# Single replacements in a nanobody against a DUF5666 protein

The target is a DUF5666 domain-containing protein from a Marinimicrobia bacterium.

Target sequence: MRKLFFIAVLFIFVVCEDEEEPLEEPLCNIKATLEDYSDLDGCGFVIMLKDSTILEIGDYDEEPDFSFRDGMAVNISYEQMESIATICMVGPIVRITCMEKNGNDG

Starting nanobody, numbered sequentially rather than by an antibody scheme: QLQLVESGGGLVQAGGSLRLSCTASGSYTAMGWFRQGPGKEREFVASIRVSSGRTYYADSVKGRFTISRDNAKNTLYLQMNSLKSEDTAVYYCAAVAEGSTERLLDHWGKGTRVTVSS

A model of the two together, with the target as the first chain:
Amino acid sequence: MRKLFFIAVLFIFVVCEDEEEPLEEPLCNIKATLEDYSDLDGCGFVIMLKDSTILEIGDYDEEPDFSFRDGMAVNISYEQMESIATICMVGPIVRITCMEKNGNDG
Amino acid sequence: QLQLVESGGGLVQAGGSLRLSCTASGSYTAMGWFRQGPGKEREFVASIRVSSGRTYYADSVKGRFTISRDNAKNTLYLQMNSLKSEDTAVYYCAAVAEGSTERLLDHWGKGTRVTVSS
Repeated sequence: MRKLFFIAVLFIFVVCEDEEEPLEEPLCNIKATLEDYSDLDGCGFVIMLKDSTILEIGDYDEEPDFSFRDGMAVNISYEQMESIATICMVGPIVRITCMEKNGNDG
Repeated sequence: QLQLVESGGGLVQAGGSLRLSCTASGSYTAMGWFRQGPGKEREFVASIRVSSGRTYYADSVKGRFTISRDNAKNTLYLQMNSLKSEDTAVYYCAAVAEGSTERLLDHWGKGTRVTVSS
């Protein structure tokens, strides 16, 4: 009589479904830079993306609790606002759905 | 009074090119192009500042479209290359009148239709 024990010690390490857990806050995952365009008519701070695309800020879901500085790195999420055209005209106008300071190398 | 007249729209096959023009009468500090596709909202395409010559583009057209201005003719151009079916729209010229105090654009041309066929 031969015993074949396959010890599949699968400790179920959760194959993390790596899905975002519903209990965590939504992630701001788009890396960007704030730039001060106040010297252009109808502008203020704008958002520069990594590919040099510029977004004009039209609204916030929640205003950031920090002061903006020219060149500040941020993580964002946004939705394009349509049917709005302002005299700034440097890019699409967006509603910021999330913005956080980004500690780039850290 | 600032007035804007677009021209150069038409029917073109995908992958083709087209050049739009907008002639302005009056004084302005910036001009731009917007478009409205069938059943869609108007969206920003490109703009240029008169004093600096700086240009700005929507991501969807970057690398394919080029905005430029002929100072002598007070005319704005949009060179559209590598056209796609999603570029089908009425294209509007808009301008920021010199001395404007309003934030919203309210000086628009009548538009010129671009149809990109596959």

All structures and binding changes here are computed predictions, not experimental observations.

## p.Gly32Ile

What happens when the binder's Gly32 becomes isoleucine?

Result: Predicted affinity falls sharply. Gly32 only grazes target Met89, and the isoleucine variant cannot be placed reliably on the target. A branched side chain may take up room that Met89 needs. The starting design is retained.

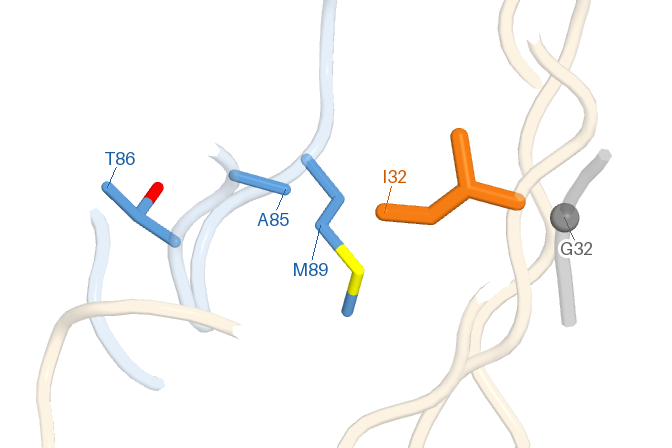
The p.Gly32Ile site, with the old residue in gray, the new one in orange, and target Ala85, Thr86 and Met89 in blue. These views use one predicted model apiece and draw its polar contacts as dashes; the text follows the consensus of the predictions, so the two can differ.

## p.Tyr56Met

Can methionine stand in for the binder's Tyr56?

Result: The calculation disfavors it. Tyr56 rests against target Ile54 and Val90, whereas the methionine variant has no dependable binding geometry. Methionine is hydrophobic, but its flexible chain probably covers this patch less well than a flat ring. Tyr56 stays.

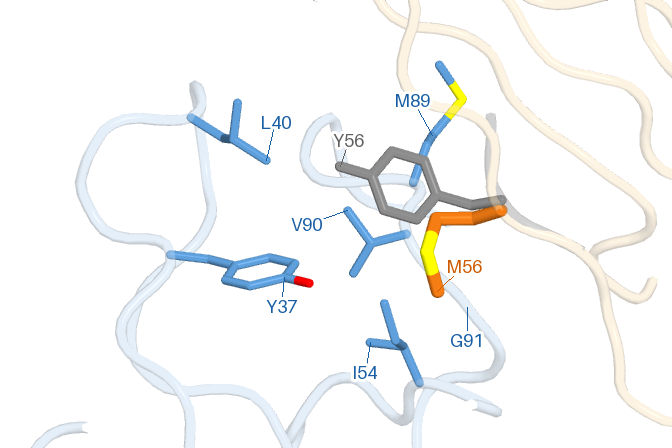
The p.Tyr56Met variant laid onto the earlier design's pose, near target Tyr37, Leu40, Ile54 and Val90.

## p.Met31Ala

What follows from shortening the binder's Met31 to alanine?

Result: Predicted affinity rises, and this variant becomes the best design so far. Both residues make only marginal contact with target Met89, so the contacts do not explain the gain. The smaller side chain might let neighboring binder residues settle more comfortably.

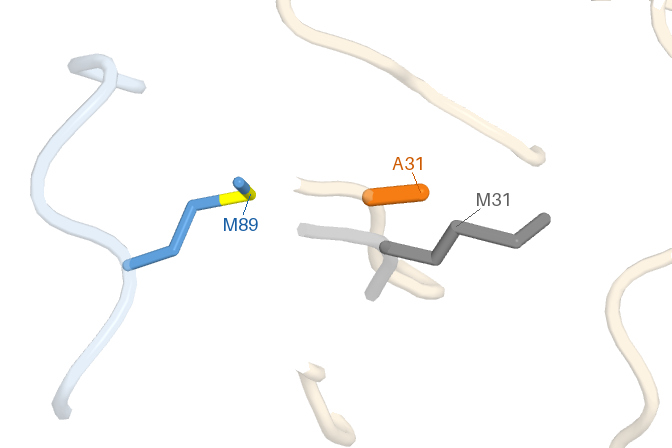
Close-up of p.Met31Ala with target Met89.

## p.Ala31Trp

How does tryptophan compare with the binder's new Ala31?

Result: Predicted binding is much weaker. Ala31 lies at the edge of contact with target Met89, and tryptophan leaves the complex uncertain. Alanine outranks both larger residues tried here, which suggests limited space. Ala31 is kept.

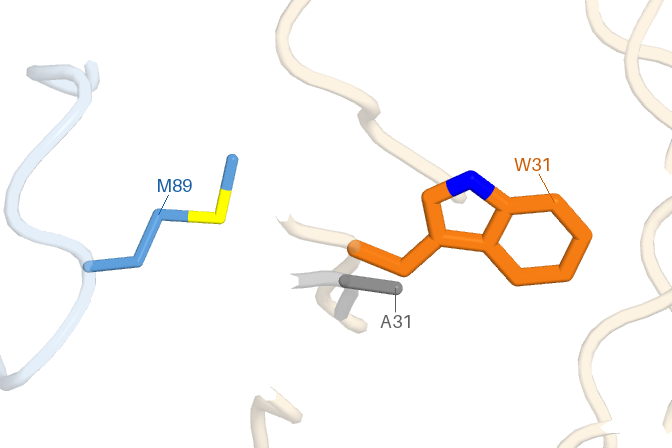
Target Met89 beside the p.Ala31Trp replacement.

## p.Tyr56Phe

What is the effect of removing the hydroxyl from the binder's Tyr56 to give phenylalanine?

Result: The modelled interface improves, and Phe56 joins Ala31 in the best design so far. With Ala31 present, either ring lies against target Leu40, Ile54 and Val90. All three are nonpolar, so the gain plausibly comes from keeping the ring while shedding a hydroxyl that is costly to withdraw from water.

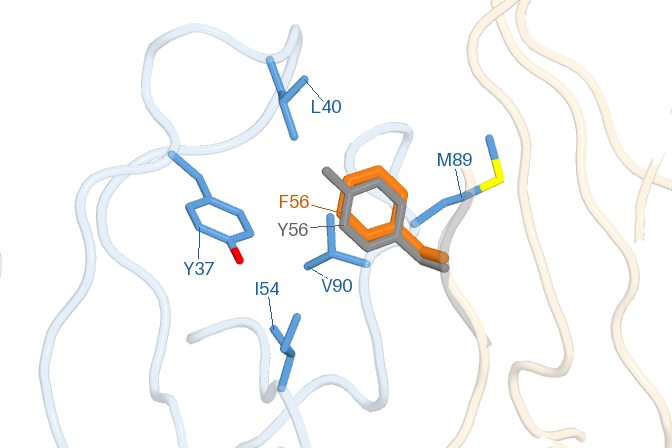
The p.Tyr56Phe replacement among target Tyr37, Leu40, Ile54, Met89 and Val90.

## p.Leu104Phe

How does the binder respond to phenylalanine in place of Leu104?

Result: The replacement is predicted to be highly damaging. Leucine contacts target Ile84, while phenylalanine reaches both Ile84 and Thr86. The loss is not evident from these contacts, although the ring could strain the binder loop that carries it. Touching more of the target need not mean fitting it better, and Leu104 remains.

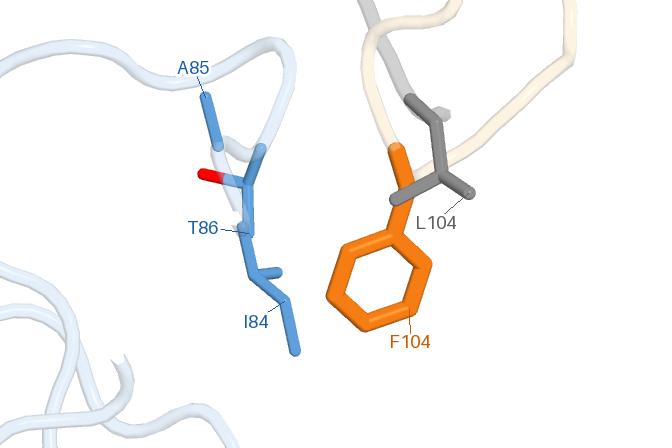
View of p.Leu104Phe with target Ile84, Ala85 and Thr86.

## p.Arg49Leu

What if the binder's charged Arg49 becomes a nonpolar leucine?

Result: Predicted affinity falls, so Arg49 stays. Arginine hydrogen-bonds to the backbone of target Ile87 and Cys88, which leucine's side chain cannot do; it leans on target Leu40 instead. Elsewhere, binder Phe44 gains contact with target Pro92, and binder Leu105 loses target Ile87. The new packing apparently does not repay what is lost.

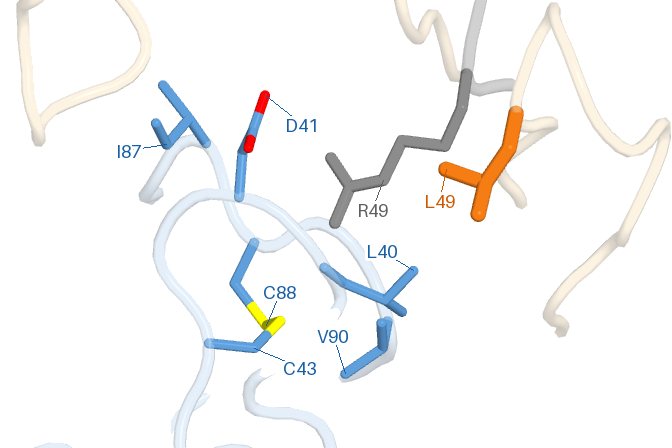
The p.Arg49Leu site with target Leu40, Asp41, Ile87 and Cys88.

## p.Leu105Phe

What does an aromatic ring do in place of the binder's Leu105?

Result: The calculation strongly disfavors it. Leu105 nestles among target Ala85, Thr86, Ile87 and Met89, and its backbone hydrogen-bonds to that of Ala85. With phenylalanine, no trustworthy arrangement emerges. The wider, rigid ring may not fit this site, and leucine is retained.

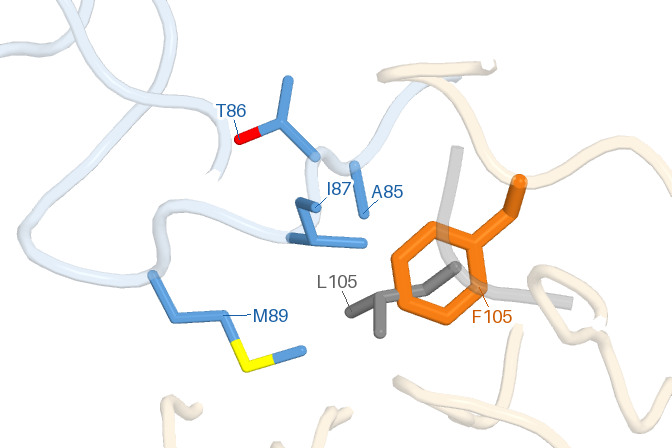
Target Ala85, Thr86, Ile87 and Met89 around p.Leu105Phe.

## p.Leu105Glu

How does glutamate fare at the same binder position?

Result: Predicted affinity drops steeply, and Leu105 is kept. The model no longer settles on a bound position. Leucine's partners, including target Ile87 and Met89, are largely nonpolar, so a carboxylate would probably give up its surrounding water with little compensation.

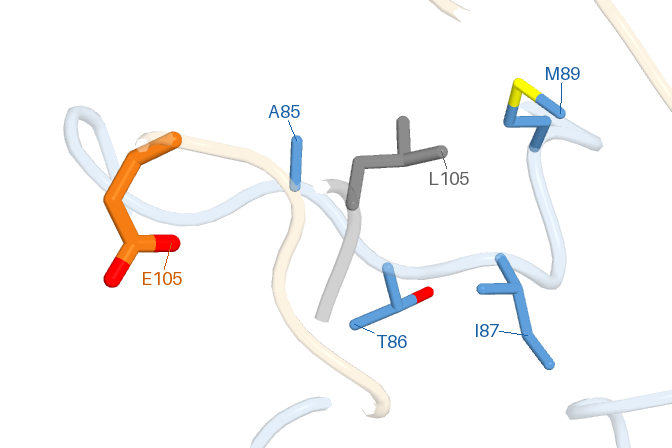
The p.Leu105Glu variant superimposed on the earlier design's pose, with target Ala85, Thr86, Ile87 and Met89.

## p.Arg54Ala

Does trimming the binder's Arg54 to alanine change the prediction?

Result: Predicted binding is weaker. Arg54 only brushes target Tyr37, Asp39 and Leu40, and alanine makes no consistent contact. Attraction between arginine and the acidic Asp39 could contribute even without close packing. Arg54 stays.

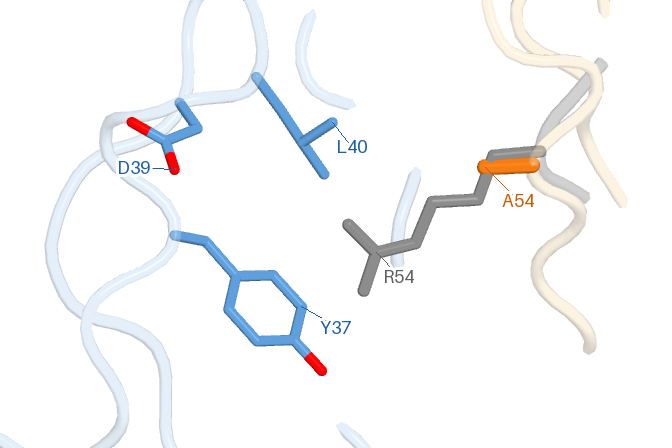
Close-up of p.Arg54Ala with target Tyr37, Asp39 and Leu40.

## p.Phe56Val

What happens when valine replaces the binder's Phe56?

Result: The modelled interface deteriorates severely. Phe56 spans target Leu40, Ile54 and Val90, whereas the valine variant's placement is unreliable. Valine is probably too short to bridge these residues, despite being nonpolar. Phe56 is retained.

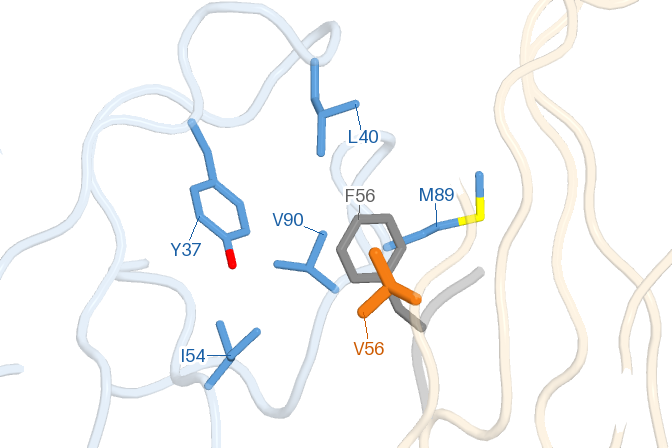
The p.Phe56Val site with target Tyr37, Leu40, Ile54, Met89 and Val90.

## p.Ala30Trp

What comes of enlarging the binder's Ala30 to tryptophan?

Result: This variant is heavily disfavored by the calculation and is set aside. Ala30 has only glancing contact with target Met89, and tryptophan yields no convincing complex. As at binder positions 31 and 32, crowding is a reasonable explanation.

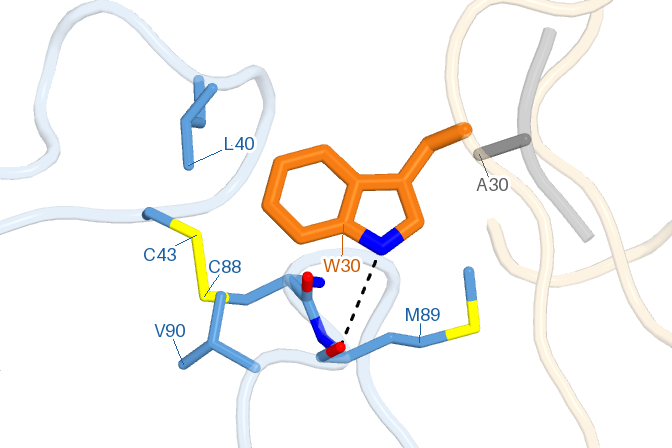
View of p.Ala30Trp with target Leu40, Cys43, Cys88, Met89 and Val90.

## p.Glu102Ser

How does serine compare with the binder's Glu102?

Result: Predicted binding is stronger, and the best design so far now carries Ser102 alongside Ala31 and Phe56. Both glutamate and serine scarcely reach target Ile87, so direct contacts offer no explanation. Removing a negative charge may ease repulsion from this acidic target.

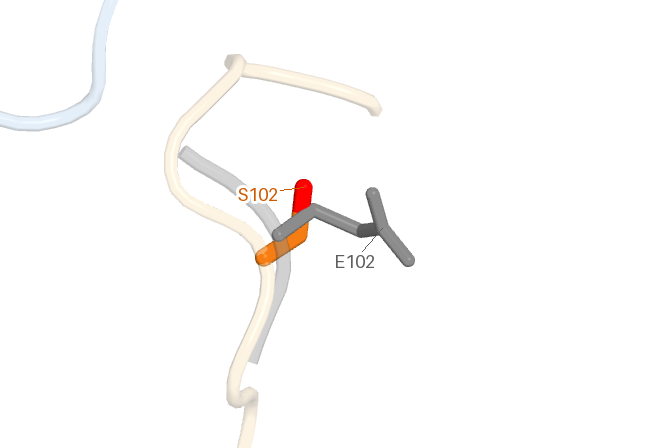
The p.Glu102Ser replacement, with no target residue near enough to be drawn.

## p.Leu105Thr

Can threonine take over from the binder's Leu105?

Result: Predicted affinity falls a long way, and leucine stays. Threonine preserves the backbone hydrogen bond and packing with target Ala85 but loses Thr86, Ile87 and Met89. Binder Glu41 also loses its hydrogen bond to target Ser83, while binder Phe44 and Leu104 pick up target Pro92 and Thr86, respectively. Together, the variants at position 105 suggest that leucine's size, shape and nonpolar character all matter.

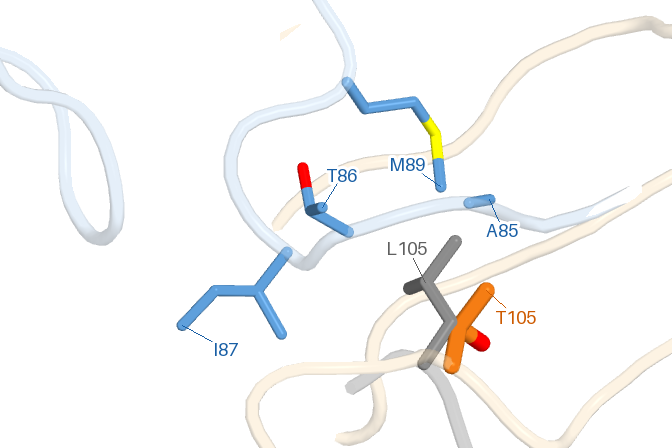
The p.Leu105Thr replacement beside target Ala85, Thr86, Ile87 and Met89.

## p.Arg103His

What is the effect of exchanging the binder's Arg103 for histidine?

Result: The replacement is predicted to be damaging. Both residues form a backbone-to-backbone hydrogen bond with target Ile87, and histidine adds packing against target Gly42 and Thr86. The cause may therefore lie beyond these contacts: histidine is mostly neutral, whereas arginine offers positive charge to an acidic partner. Arg103 is kept.

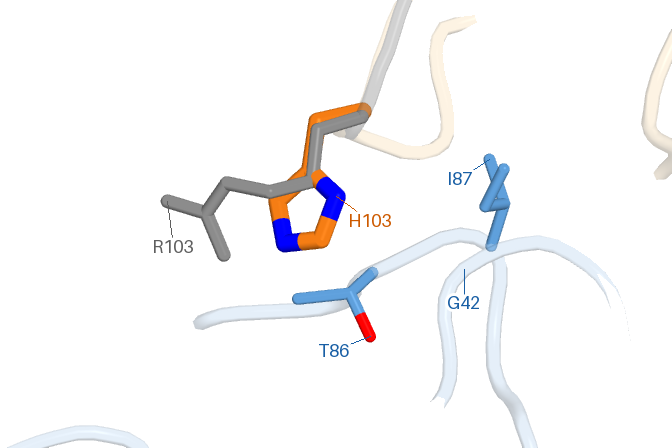
Target Gly42, Thr86 and Ile87 near p.Arg103His.

## p.Phe56Pro

How does proline perform in place of the binder's Phe56?

Result: Predicted binding is far weaker, so Phe56 remains. In the best design so far, its ring contacts target Tyr37, Leu40, Ile54 and Val90. With proline, the binder's position is unresolved. Proline removes the aromatic surface and may also distort the local backbone.

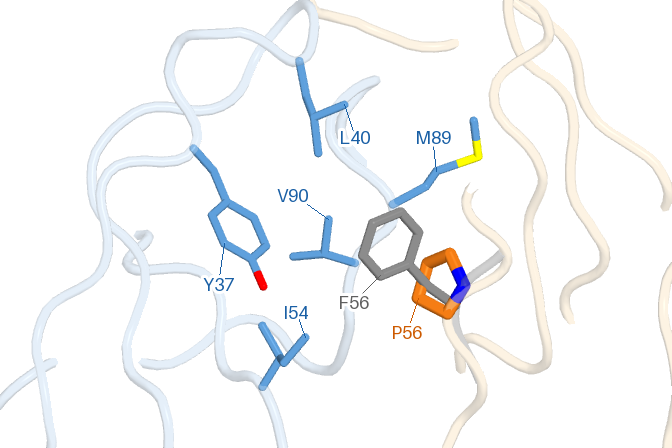
The p.Phe56Pro variant overlaid on the earlier design's pose, with target Tyr37, Leu40, Ile54, Met89 and Val90.

## p.Ser102Gly

What if the binder's Ser102 is reduced to glycine?

Result: The replacement is predicted to be tolerated, with essentially no change, and Ser102 stays. Either residue makes only faint contact with target Ile87. Binder Arg103 gains a salt bridge to target Glu56, without a net benefit. The tie fits the idea that losing glutamate matters more than having serine's hydroxyl.

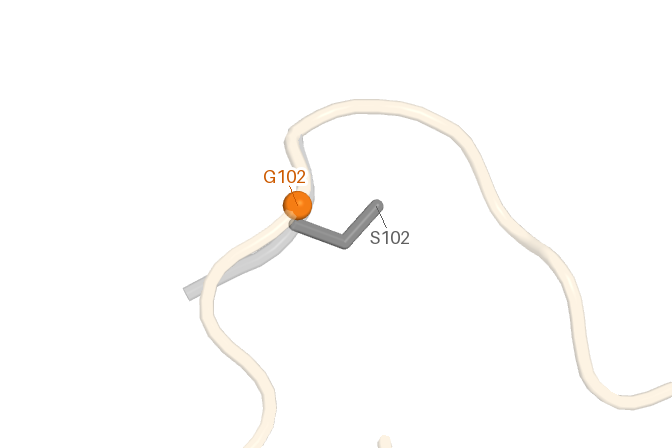
Close-up of p.Ser102Gly, where no target residue lies close enough to show.

## p.Ser47Ile

What follows when the binder's Ser47 becomes isoleucine?

Result: The modelled interface deteriorates greatly, and Ser47 is retained. Serine sits against target Met89 and hydrogen-bonds to its backbone, while the isoleucine variant has no well-defined bound arrangement. Isoleucine lacks the hydroxyl and adds bulk, and either difference could be responsible.

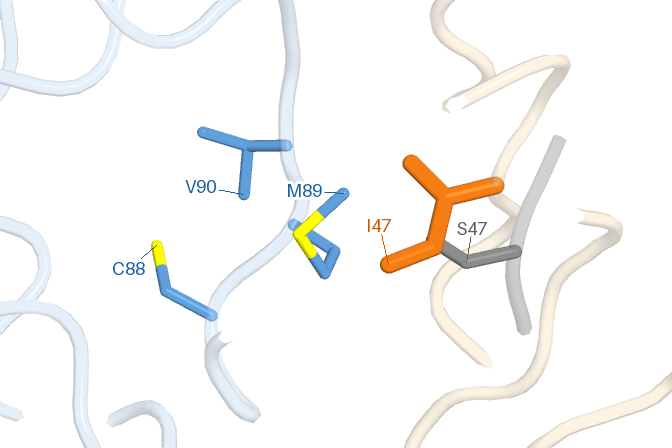
The p.Ser47Ile site with target Cys88, Met89 and Val90.

## p.Met31Ala+p.Tyr56Phe+p.Glu102Ser

The best design overall combines these replacements. Its predicted binding is much stronger than that of the starting design, although the interface is modelled with only moderate confidence.

Final sequence: QLQLVESGGGLVQAGGSLRLSCTASGSYTAAGWFRQGPGKEREFVASIRVSSGRTFYADSVKGRFTISRDNAKNTLYLQMNSLKSEDTAVYYCAAVAEGSTSRLLDHWGKGTRVTVSS

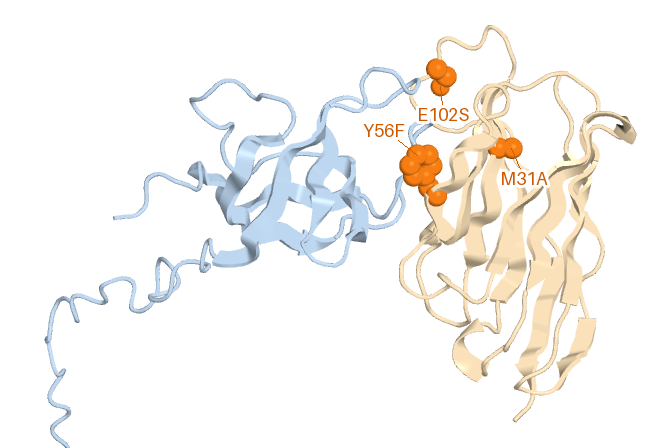
The whole final complex, with the target in pale blue, the binder in pale orange, and the side chains of p.Met31Ala+p.Tyr56Phe+p.Glu102Ser as orange spheres.

## What this target wants from a binder

The predictions favor a binder that grips the target loop from Glu82 to Gly91 through closely fitted nonpolar side chains and hydrogen bonds to the loop's backbone. Leucine is preferred at binder position 105, against target Ala85, Thr86, Ile87 and Met89. The backbones of binder Arg103 and Leu105 pair with the loop, while the small, polar Ser47 and the long Arg49 supply further hydrogen bonds. Binder Phe34, Phe44, Val96 and Trp108 add packing, though no variant tests them.

On the adjoining patch of target Tyr37, Leu40, Ile54 and Val90, the calculation favors an aromatic ring at binder position 56, with phenylalanine ahead of tyrosine. It also favors arginine at binder positions 54 and 103, and a small neutral residue at 102.

The replacements to avoid, according to the predictions, put bulk at binder positions 30 to 32 or 47, phenylalanine at 104 or 105, a polar or charged side chain at 105, or a nonaromatic residue at 56.